A proline projects from a loop of the target, a MarR family DNA-binding transcriptional regulator from Pseudomonadota, and two helices of an 86-residue minibinder close around it. All structures and binding effects described here are computed predictions, not measurements.

Target: MEAFFFGYQAFTAKPDEMLARRGLSRVHHRILFFIARYPGLSVKELLGYLGVSKQALSTPLRQLVEMRLVQSVTAEDDKRKRLLGFTAEGAKLEQALRREQARILQRVFAETGEQAVEGWLAVNRALSAGRLAGGEED

Starting binder: NKLFEEFRKLGKEAYERRDDPEFVHEFFMEVANEVTKYLPKDGSPEQTRLMRLIYKVRKLLKAKKATPEDIEEFWSLIGELIKKAQ

Structure prediction before any mutation:
């Protein structure tokens, strides 16, 4: 249990610093992650992935839009539904965050070897089974 | 160029396995995720069209109501956007 907790802290430390310089926190990073993973993600689907209330999402999402990191457009078939995407600056920020996380993983993978990486992948896939596939439906 | 040909190869595989809705859904999300990395500008009409089309196709596929025409519309837009990004 300790290894998972401390590994996560180390994995997110640099991205957290980069976000903090912009007044942003871990919830903003989670929003950016899902927008990157699911192009055209609706706000309702995002709520489902984050597992938070509409009220808890409202402020951090609005901040990202006001800072011009995230943009929204209405769906063609329902103007009450908003679809989320990056601006150019938001995409640059998400790529920079992802690059830092990739850099630490590449270093650690080289140090621990291929068998450890395969084991780590297997454990994480088992832990996440069913949770990342289930976005909320509109 | 090489990215465009790679997506066409994957599209052929997805069409061949179109009767497996879970496979097709995951495939389209992966393709869409890769294409948005090459969009030239935020707020562009092209980005808006892509976002709306991805959402539409994802919903139709999940509901098992996507037609061959919906799939062709998706690939046509992907090809158009990749050409413009080059």
């Amino acid at each position: 249990m300790e290894a998972f907790f401390f590994g996560y802290q180390a994995f997110t430390a640099k991205p957290d610093e980069m976000l903090a310089r912009r007044g942003l926190s871990r919830v903003h990073h989670r929003i950016l992650f899902f927008i990157a993973r699911y192009p055209g993600l609706s706000v309702k689907e995002l709520l489902g992935y984050l597992g938070v209330s509409k009220q808890a999402l409202s402020t951090p999402l609005r901040q990202l839009v006001e800072m011009r990191l995230v943009q929204s457009v209405t769906a063609e078939d329902d103007k009450r539904k908003r679809l989320l995407g990056f601006t150019a600056e938001g995409a640059k920020l998400e790529q920079a965050l992802r690059r830092e996380q990739a850099r630490i993983l590449q270093r650690v993978f080289a140090e621990t070897g291929e068998q450890a990486v395969e084991g780590w992948l297997a454990v994480n896939r088992a832990l996440s089974a069913g949770r990342l596939a289930g976005g909320e439906e509109d | 160029n090489k990215l465009f040909e790679e997506f066409r190869k994957l599209g052929k595989e997805a069409y061949e396995r179109r009767d497996d809705p879970e496979f097709v859904h995951e495939f389209f999300m992966e393709v869409a995720n890769e294409v948005t990395k090459y969009l030239p500008k935020d707020g562009s009409p092209e980005q808006t069209r892509l976002m709306r089309l991805i959402y539409k196709v994802r919903k139709l596929l999940k509901a098992k109501k996507a037609t061959p025409e919906d799939i062709e519309e998706f690939w046509s837009l992907i090809g158009e956007l990749i050409k413009k990004a080059q």

Each variant is compared with the parent, the best design so far. Residues belong to the binder unless marked as the target's.

## Variant 1

In Thr36Ala + Asp42Ala + Met51Ile, Thr36 has no steady contact to lose, Asp42 grazes target Gln71 and Ala88, and Met51 packs against target Leu83, Leu84 and Gly85. Predicted affinity decreases. No reliable pose emerges, so the cause stays unresolved.

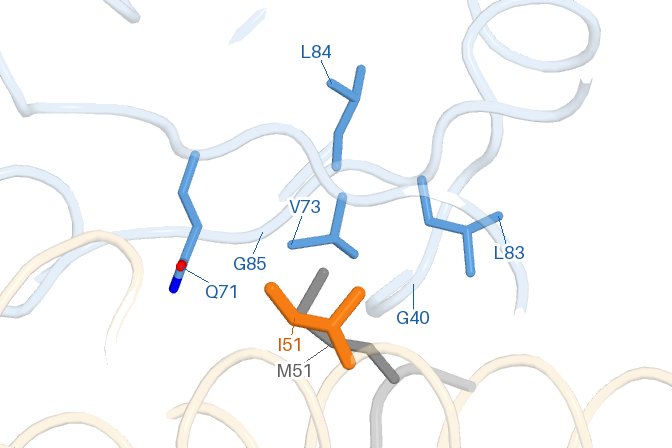
Met51Ile near target Leu83, Leu84 and Gly85, with the old side chain gray, the new one orange and target residues blue. Only one of the repeated predictions is pictured each time, with dashes for its possible hydrogen bonds; only those that persist from model to model count as bonds in the text.

## Variant 2

Met29Leu + Arg52Phe + Tyr55Phe alters helices 2 and 3. Met29 rests on target Tyr38, Arg52 hydrogen-bonds to the backbone of target Thr74, and Tyr55 lies against target Ala75 and Leu83. The variant underperforms in silico. Its placement is uncertain, though phenylalanine cannot supply the arginine's hydrogen bond.

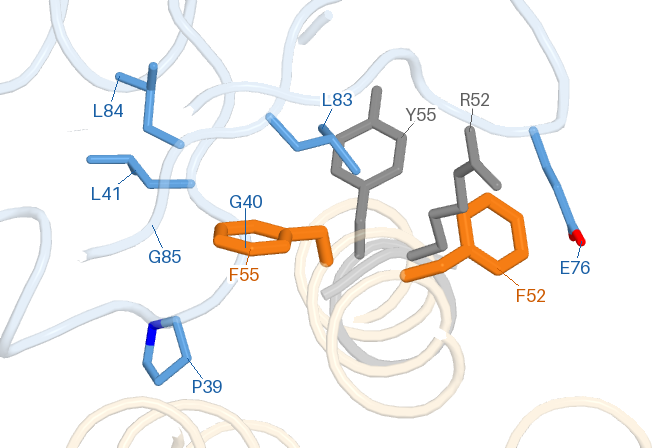
Tyr55Phe and Arg52Phe, overlaid on the parent's pose, near target Glu76 and Leu83.

## Variant 3

Tyr55Asn + Arg58Gln + Lys59Gln replaces the ring on target Ala75 and Leu83, an arginine that bonds to target Glu45 and the Gly40 backbone, and a lysine without a steady partner. The set is predicted to impair binding. The pose is unreliable; lost aromatic surface and positive charge are plausible causes.

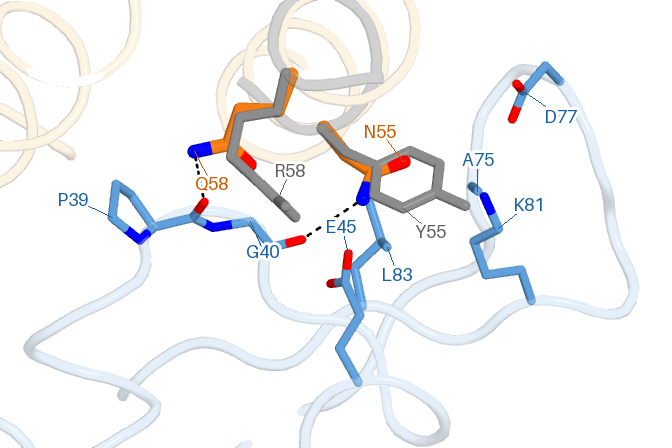
Tyr55Asn and Arg58Gln near target Gly40, Glu45 and Leu83.

## Variant 4

Asp42Leu + Gly43Leu + Arg58His changes the loop, where Asp42 makes only glancing contact and the Gly43 backbone hydrogen-bonds to target Gln71, along with the arginine paired with target Glu45. This is predicted to destabilize the complex. No dependable pose results, but leucine may restrict the loop, and histidine is short and mostly uncharged.

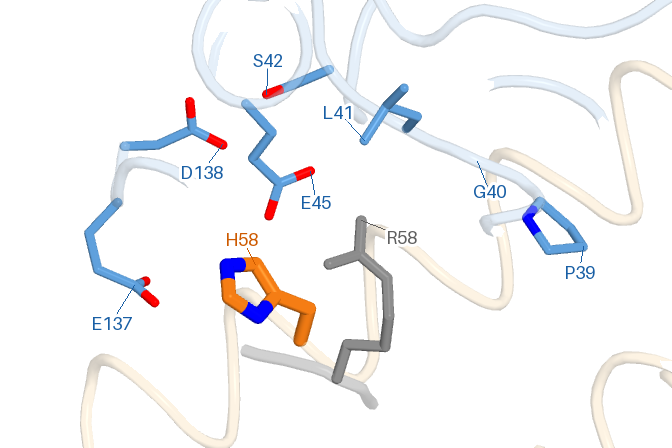
Arg58His, overlaid on the parent's pose, near target Gly40 and Glu45.

## Variant 5

Leu50Arg affects a helix 3 position with no lasting target contact. Predicted affinity is essentially unchanged, and the parent stays. Arg50 finds no partner either. Elsewhere, Lys56 gains a salt bridge to target Glu76 while Ala32 leaves target Pro39, shifts that may offset each other.

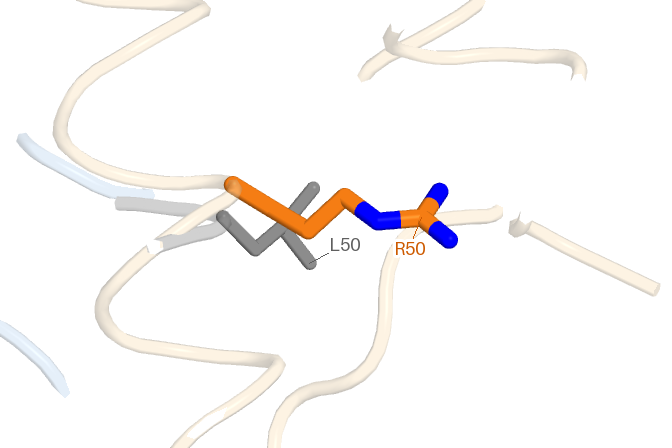
Leu50Arg, with no target residue close enough to draw.

## Variant 6

Asp42Leu + Arg52Lys + Lys59Asn replaces the lightly touching aspartate, the arginine bonded to the backbone of target Thr74, and the unpartnered lysine. In silico, the variant underperforms. Lysine keeps the charge at 52 with less reach, but an uncertain pose leaves that explanation untested.

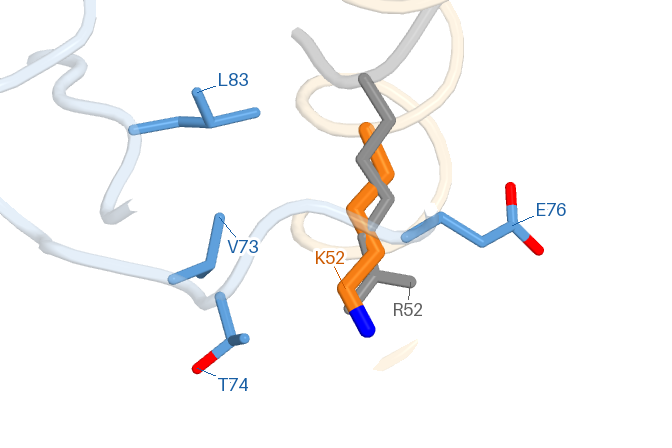
Arg52Lys near target Val73, Thr74 and Glu76.

## Variant 7

Of the residues replaced in Asp42Pro + Tyr55Arg + Lys62Glu, Tyr55 packs on target Ala75 and Leu83, Asp42 brushes the target, and Lys62 has no steady contact. Predicted affinity decreases, with no trustworthy pose. Arginine may be a poor substitute for a ring on this nonpolar patch.

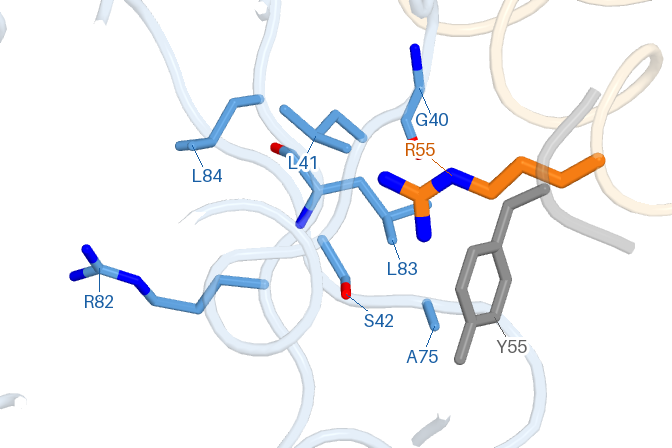
Tyr55Arg, overlaid on the parent's pose, near target Ala75 and Leu83.

## Variant 8

Ala32Ile + Asn33Glu + Asp42Asn changes two residues lying against target Pro39, plus the aspartate skimming target Gln71 and Ala88. The combination is predicted to impair binding. Isoleucine might crowd the proline, although the pose is too doubtful to tell.

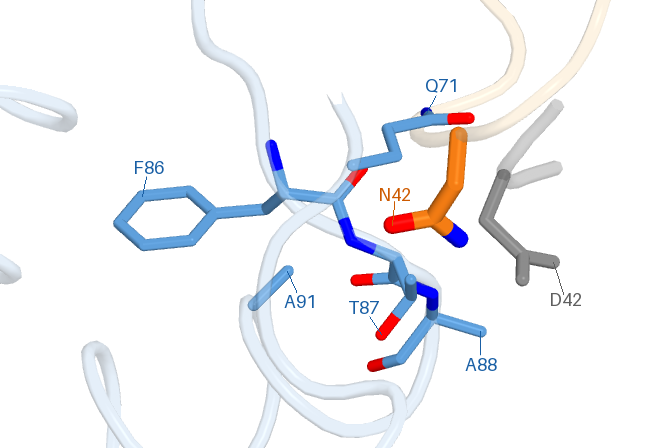
Asp42Asn near target Gln71, Thr87 and Ala88.

## Variant 9

Glu26Asp + Asp42Glu + Lys59Thr shortens the acid paired with target Arg37, lengthens the marginal loop acid and removes the free lysine. The variant underperforms the parent in silico. It docks without confidence, so contacts offer no explanation.

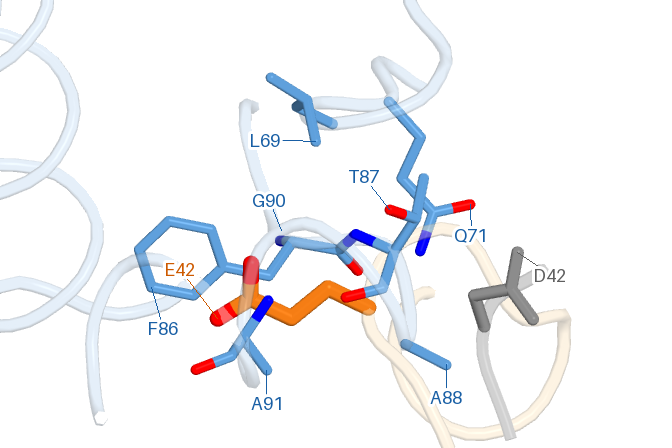
Asp42Glu, overlaid on the parent's pose, near target Gln71, Thr87 and Ala88.

## Variant 10

Met29Arg + Met51Ile + Lys62Arg replaces the methionine on target Tyr38, the methionine on target Leu83 through Gly85, and an unpartnered lysine. Predicted affinity increases greatly, and this becomes the parent.

Arg29 packs on target Ala36 and Arg98, despite the latter's like charge. Ile51 covers target Gln71, Val73, Leu83 and Gly85, and Arg62 forms a salt bridge with target Glu136. Phe28, Thr36 and Tyr55 pick up packing on target Pro39, Ala88 and Gly40, respectively, while Arg58 loses its bond to target Gly40. Branched isoleucine plausibly suits the strand surface and arginine the acidic tail. No substitution earns sole credit, and Met51Ile also appeared in the unsuccessful variant 1.

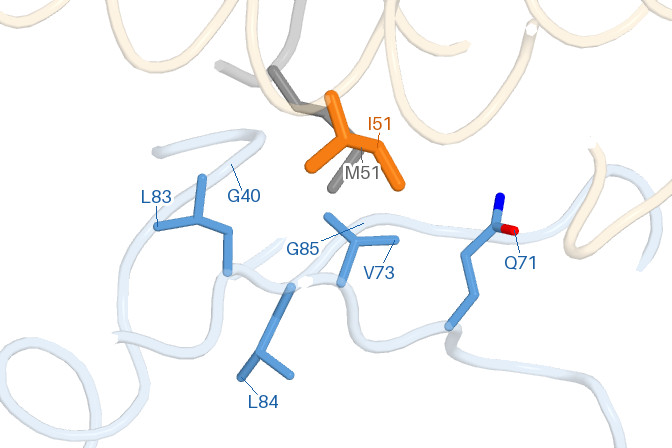
Met51Ile near target Gln71, Val73, Leu83 and Gly85.

## Variant 11

In Pro21Glu + Glu34Gly + Pro40Glu, neither proline has a steady contact, and Glu34 just reaches target Gln95. The trio is predicted to stabilize the complex and is carried forward. Glu21 and Gly34 hold no contacts, and Glu40 only grazes target Ala88. However, Lys37 now packs on target Ala91 and Lys92 as Thr36 leaves target Ala88, suggesting an indirect benefit from resettling helix 2.

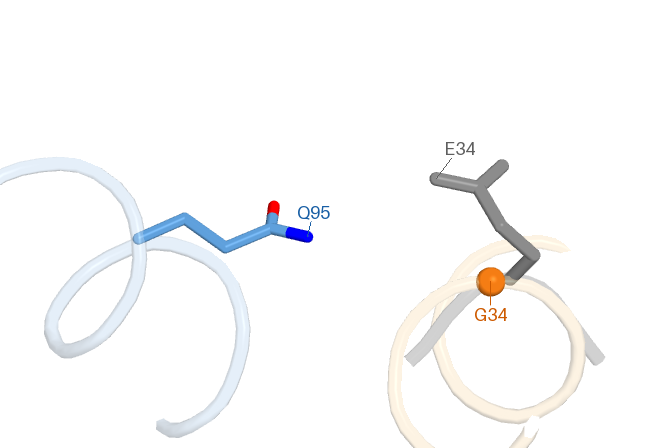
Glu34Gly near target Gln95.

## Variant 12

Glu22Asp shortens a side chain that forms a salt bridge with target Arg37. It outperforms the parent in silico and is kept. Asp22 retains the bridge, so the contacts do not explain the gain; a shorter acid may hold the pair with less flexibility.

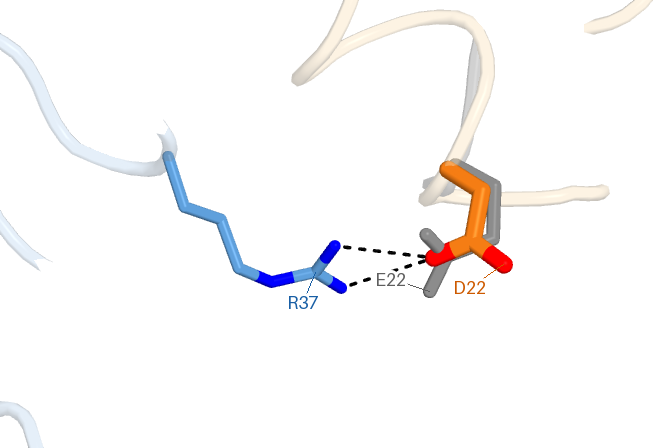
Glu22Asp beside target Arg37.

## Variant 13

Thr36Leu + Lys37Met + Glu40Trp makes three positions hydrophobic. Thr36 rests on target Thr87, Lys37 packs on target Ala91 and Lys92 and hydrogen-bonds to target Gln95, and Glu40 skims target Ala88. Predicted affinity decreases sharply.

Leu36 merely brushes target Gln71 and Phe86, Met37 keeps the packing without the hydrogen bond, and Trp40 finds no partner. Arg58 gains contact with target Leu41, but Tyr55 loses its bond to target Asp138. This patch seems to need polar groups more than nonpolar bulk.

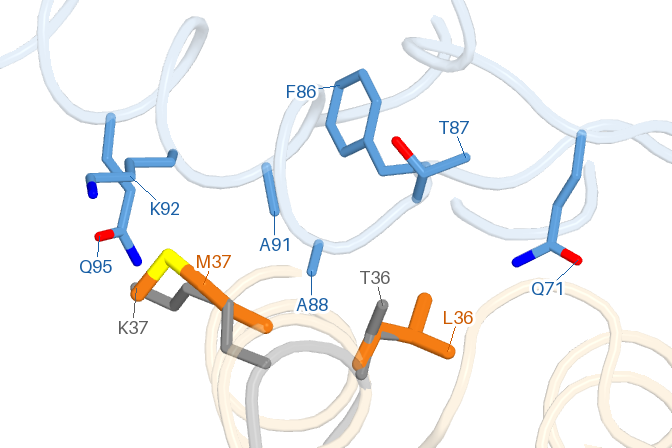
Lys37Met and Thr36Leu near target Thr87, Ala91, Lys92 and Gln95.

## Variant 14

Gln47His replaces an amide hydrogen-bonded to target Gln71. The substitution is predicted to impair binding. His47 packs against that glutamine and bonds to the backbone of target Phe86 instead. Since this is the only substitution, the flexible amide appears to fit here better than the rigid ring.

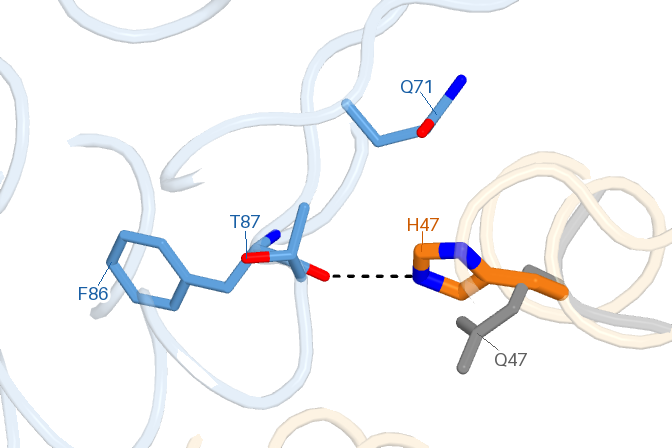
Gln47His near target Gln71 and Phe86.

## Variant 15

Lys2Ser + Thr36Ala + Thr48Val changes a lysine with no steady contact and the threonines on target Thr87 and Val73, respectively. The variant is predicted to destabilize the complex severely.

Ser2 makes no contact, Val48 still meets target Val73, and Ala36 only grazes target Phe86 and Ala88. Arg52 slips off target Glu76, while Arg58 gains target Leu41 and Arg62 pairs with target Glu45. Both alanine and leucine at 36 lose the contact with target Thr87, hinting that threonine's size or hydroxyl matters, though neither is tested alone.

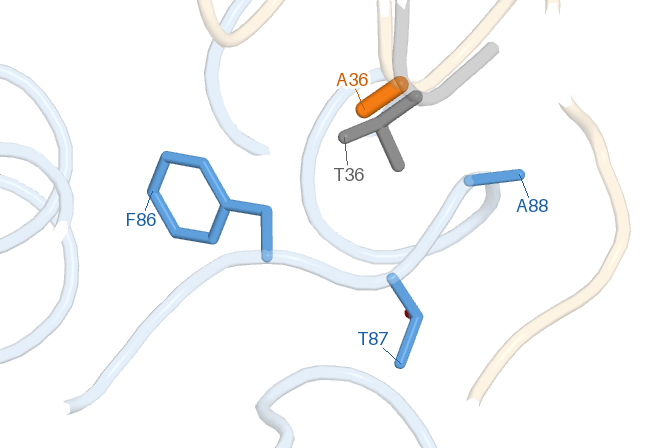
Thr36Ala near target Phe86, Thr87 and Ala88.

## Variant 16

Arg29Pro + Asn33Ser + Lys59Glu replaces the arginine on target Ala36 and Arg98 and the asparagine on target Phe86 and Ala91. Lys59, in this parent, forms salt bridges with target Glu45 and Glu137 and bonds to the backbone of target Glu136. The variant underperforms by a wide margin in silico.

Pro29 shifts onto target Arg37 and Pro39, Ser33 scarcely reaches target Gln95, and Glu59 faces the like charge of target Glu45. Asp22 and His25 both lose hold of target Arg37. Proline probably distorts helix 2, and the charge reversal likely adds repulsion.

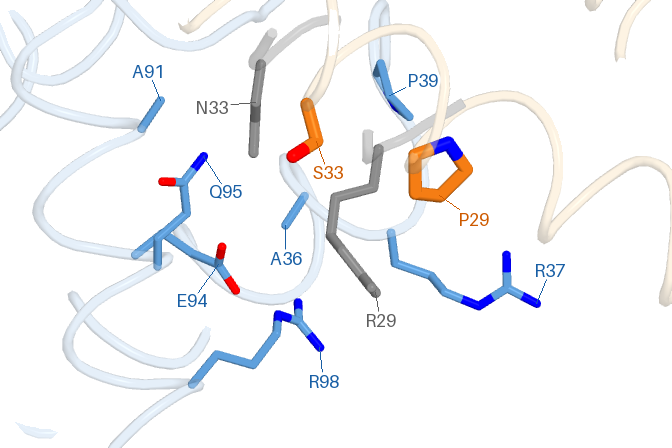
Arg29Pro and Asn33Ser near target Arg37, Pro39, Gln95 and Arg98.

## What the target wants

Variant 12 is the best design overall, with a confidently modelled interface and far higher predicted affinity than the start. It carries Pro21Glu + Glu22Asp + Met29Arg + Glu34Gly + Pro40Glu + Met51Ile + Lys62Arg.

Final binder: NKLFEEFRKLGKEAYERRDDEDFVHEFFREVANGVTKYLEKDGSPEQTRLIRLIYKVRKLLRAKKATPEDIEEFWSLIGELIKKAQ

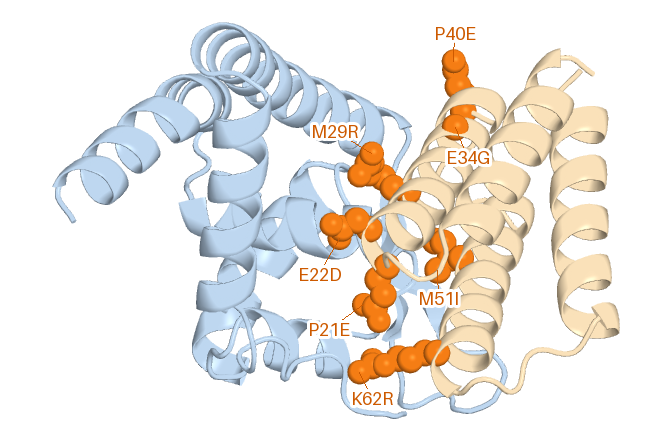
The final complex, with the target pale blue, the binder pale orange and side chains that differ from the start as orange spheres.

The predictions favor a nonpolar center: Phe28, Ala32 and Ile54 around target Pro39, with branched Ile51 and aromatic Tyr55 over target Leu83 and its surroundings. Along helix 2, they favor a short acid at 22 and His25 against target Arg37, a long Arg29 reaching target Ala36, and polar Asn33, Thr36 and Lys37 facing target Phe86, Thr87, Ala91 and Gln95.

Target Gln71 is served by the Gly43 backbone and an amide at 47, target Val73 and Thr74 by Thr48 and Arg52, and target Ala88 by Asp42. Positive side chains at 58, 59 and 62 complement target Glu45 and the acidic tail.

The predictions disfavor histidine at 47. With less certainty, because these substitutions come in groups, they also disfavor replacing Thr36, Asp42 or Tyr55, making positions 36, 37 and 40 hydrophobic, placing proline at 29, and removing positive charge from the end of helix 3.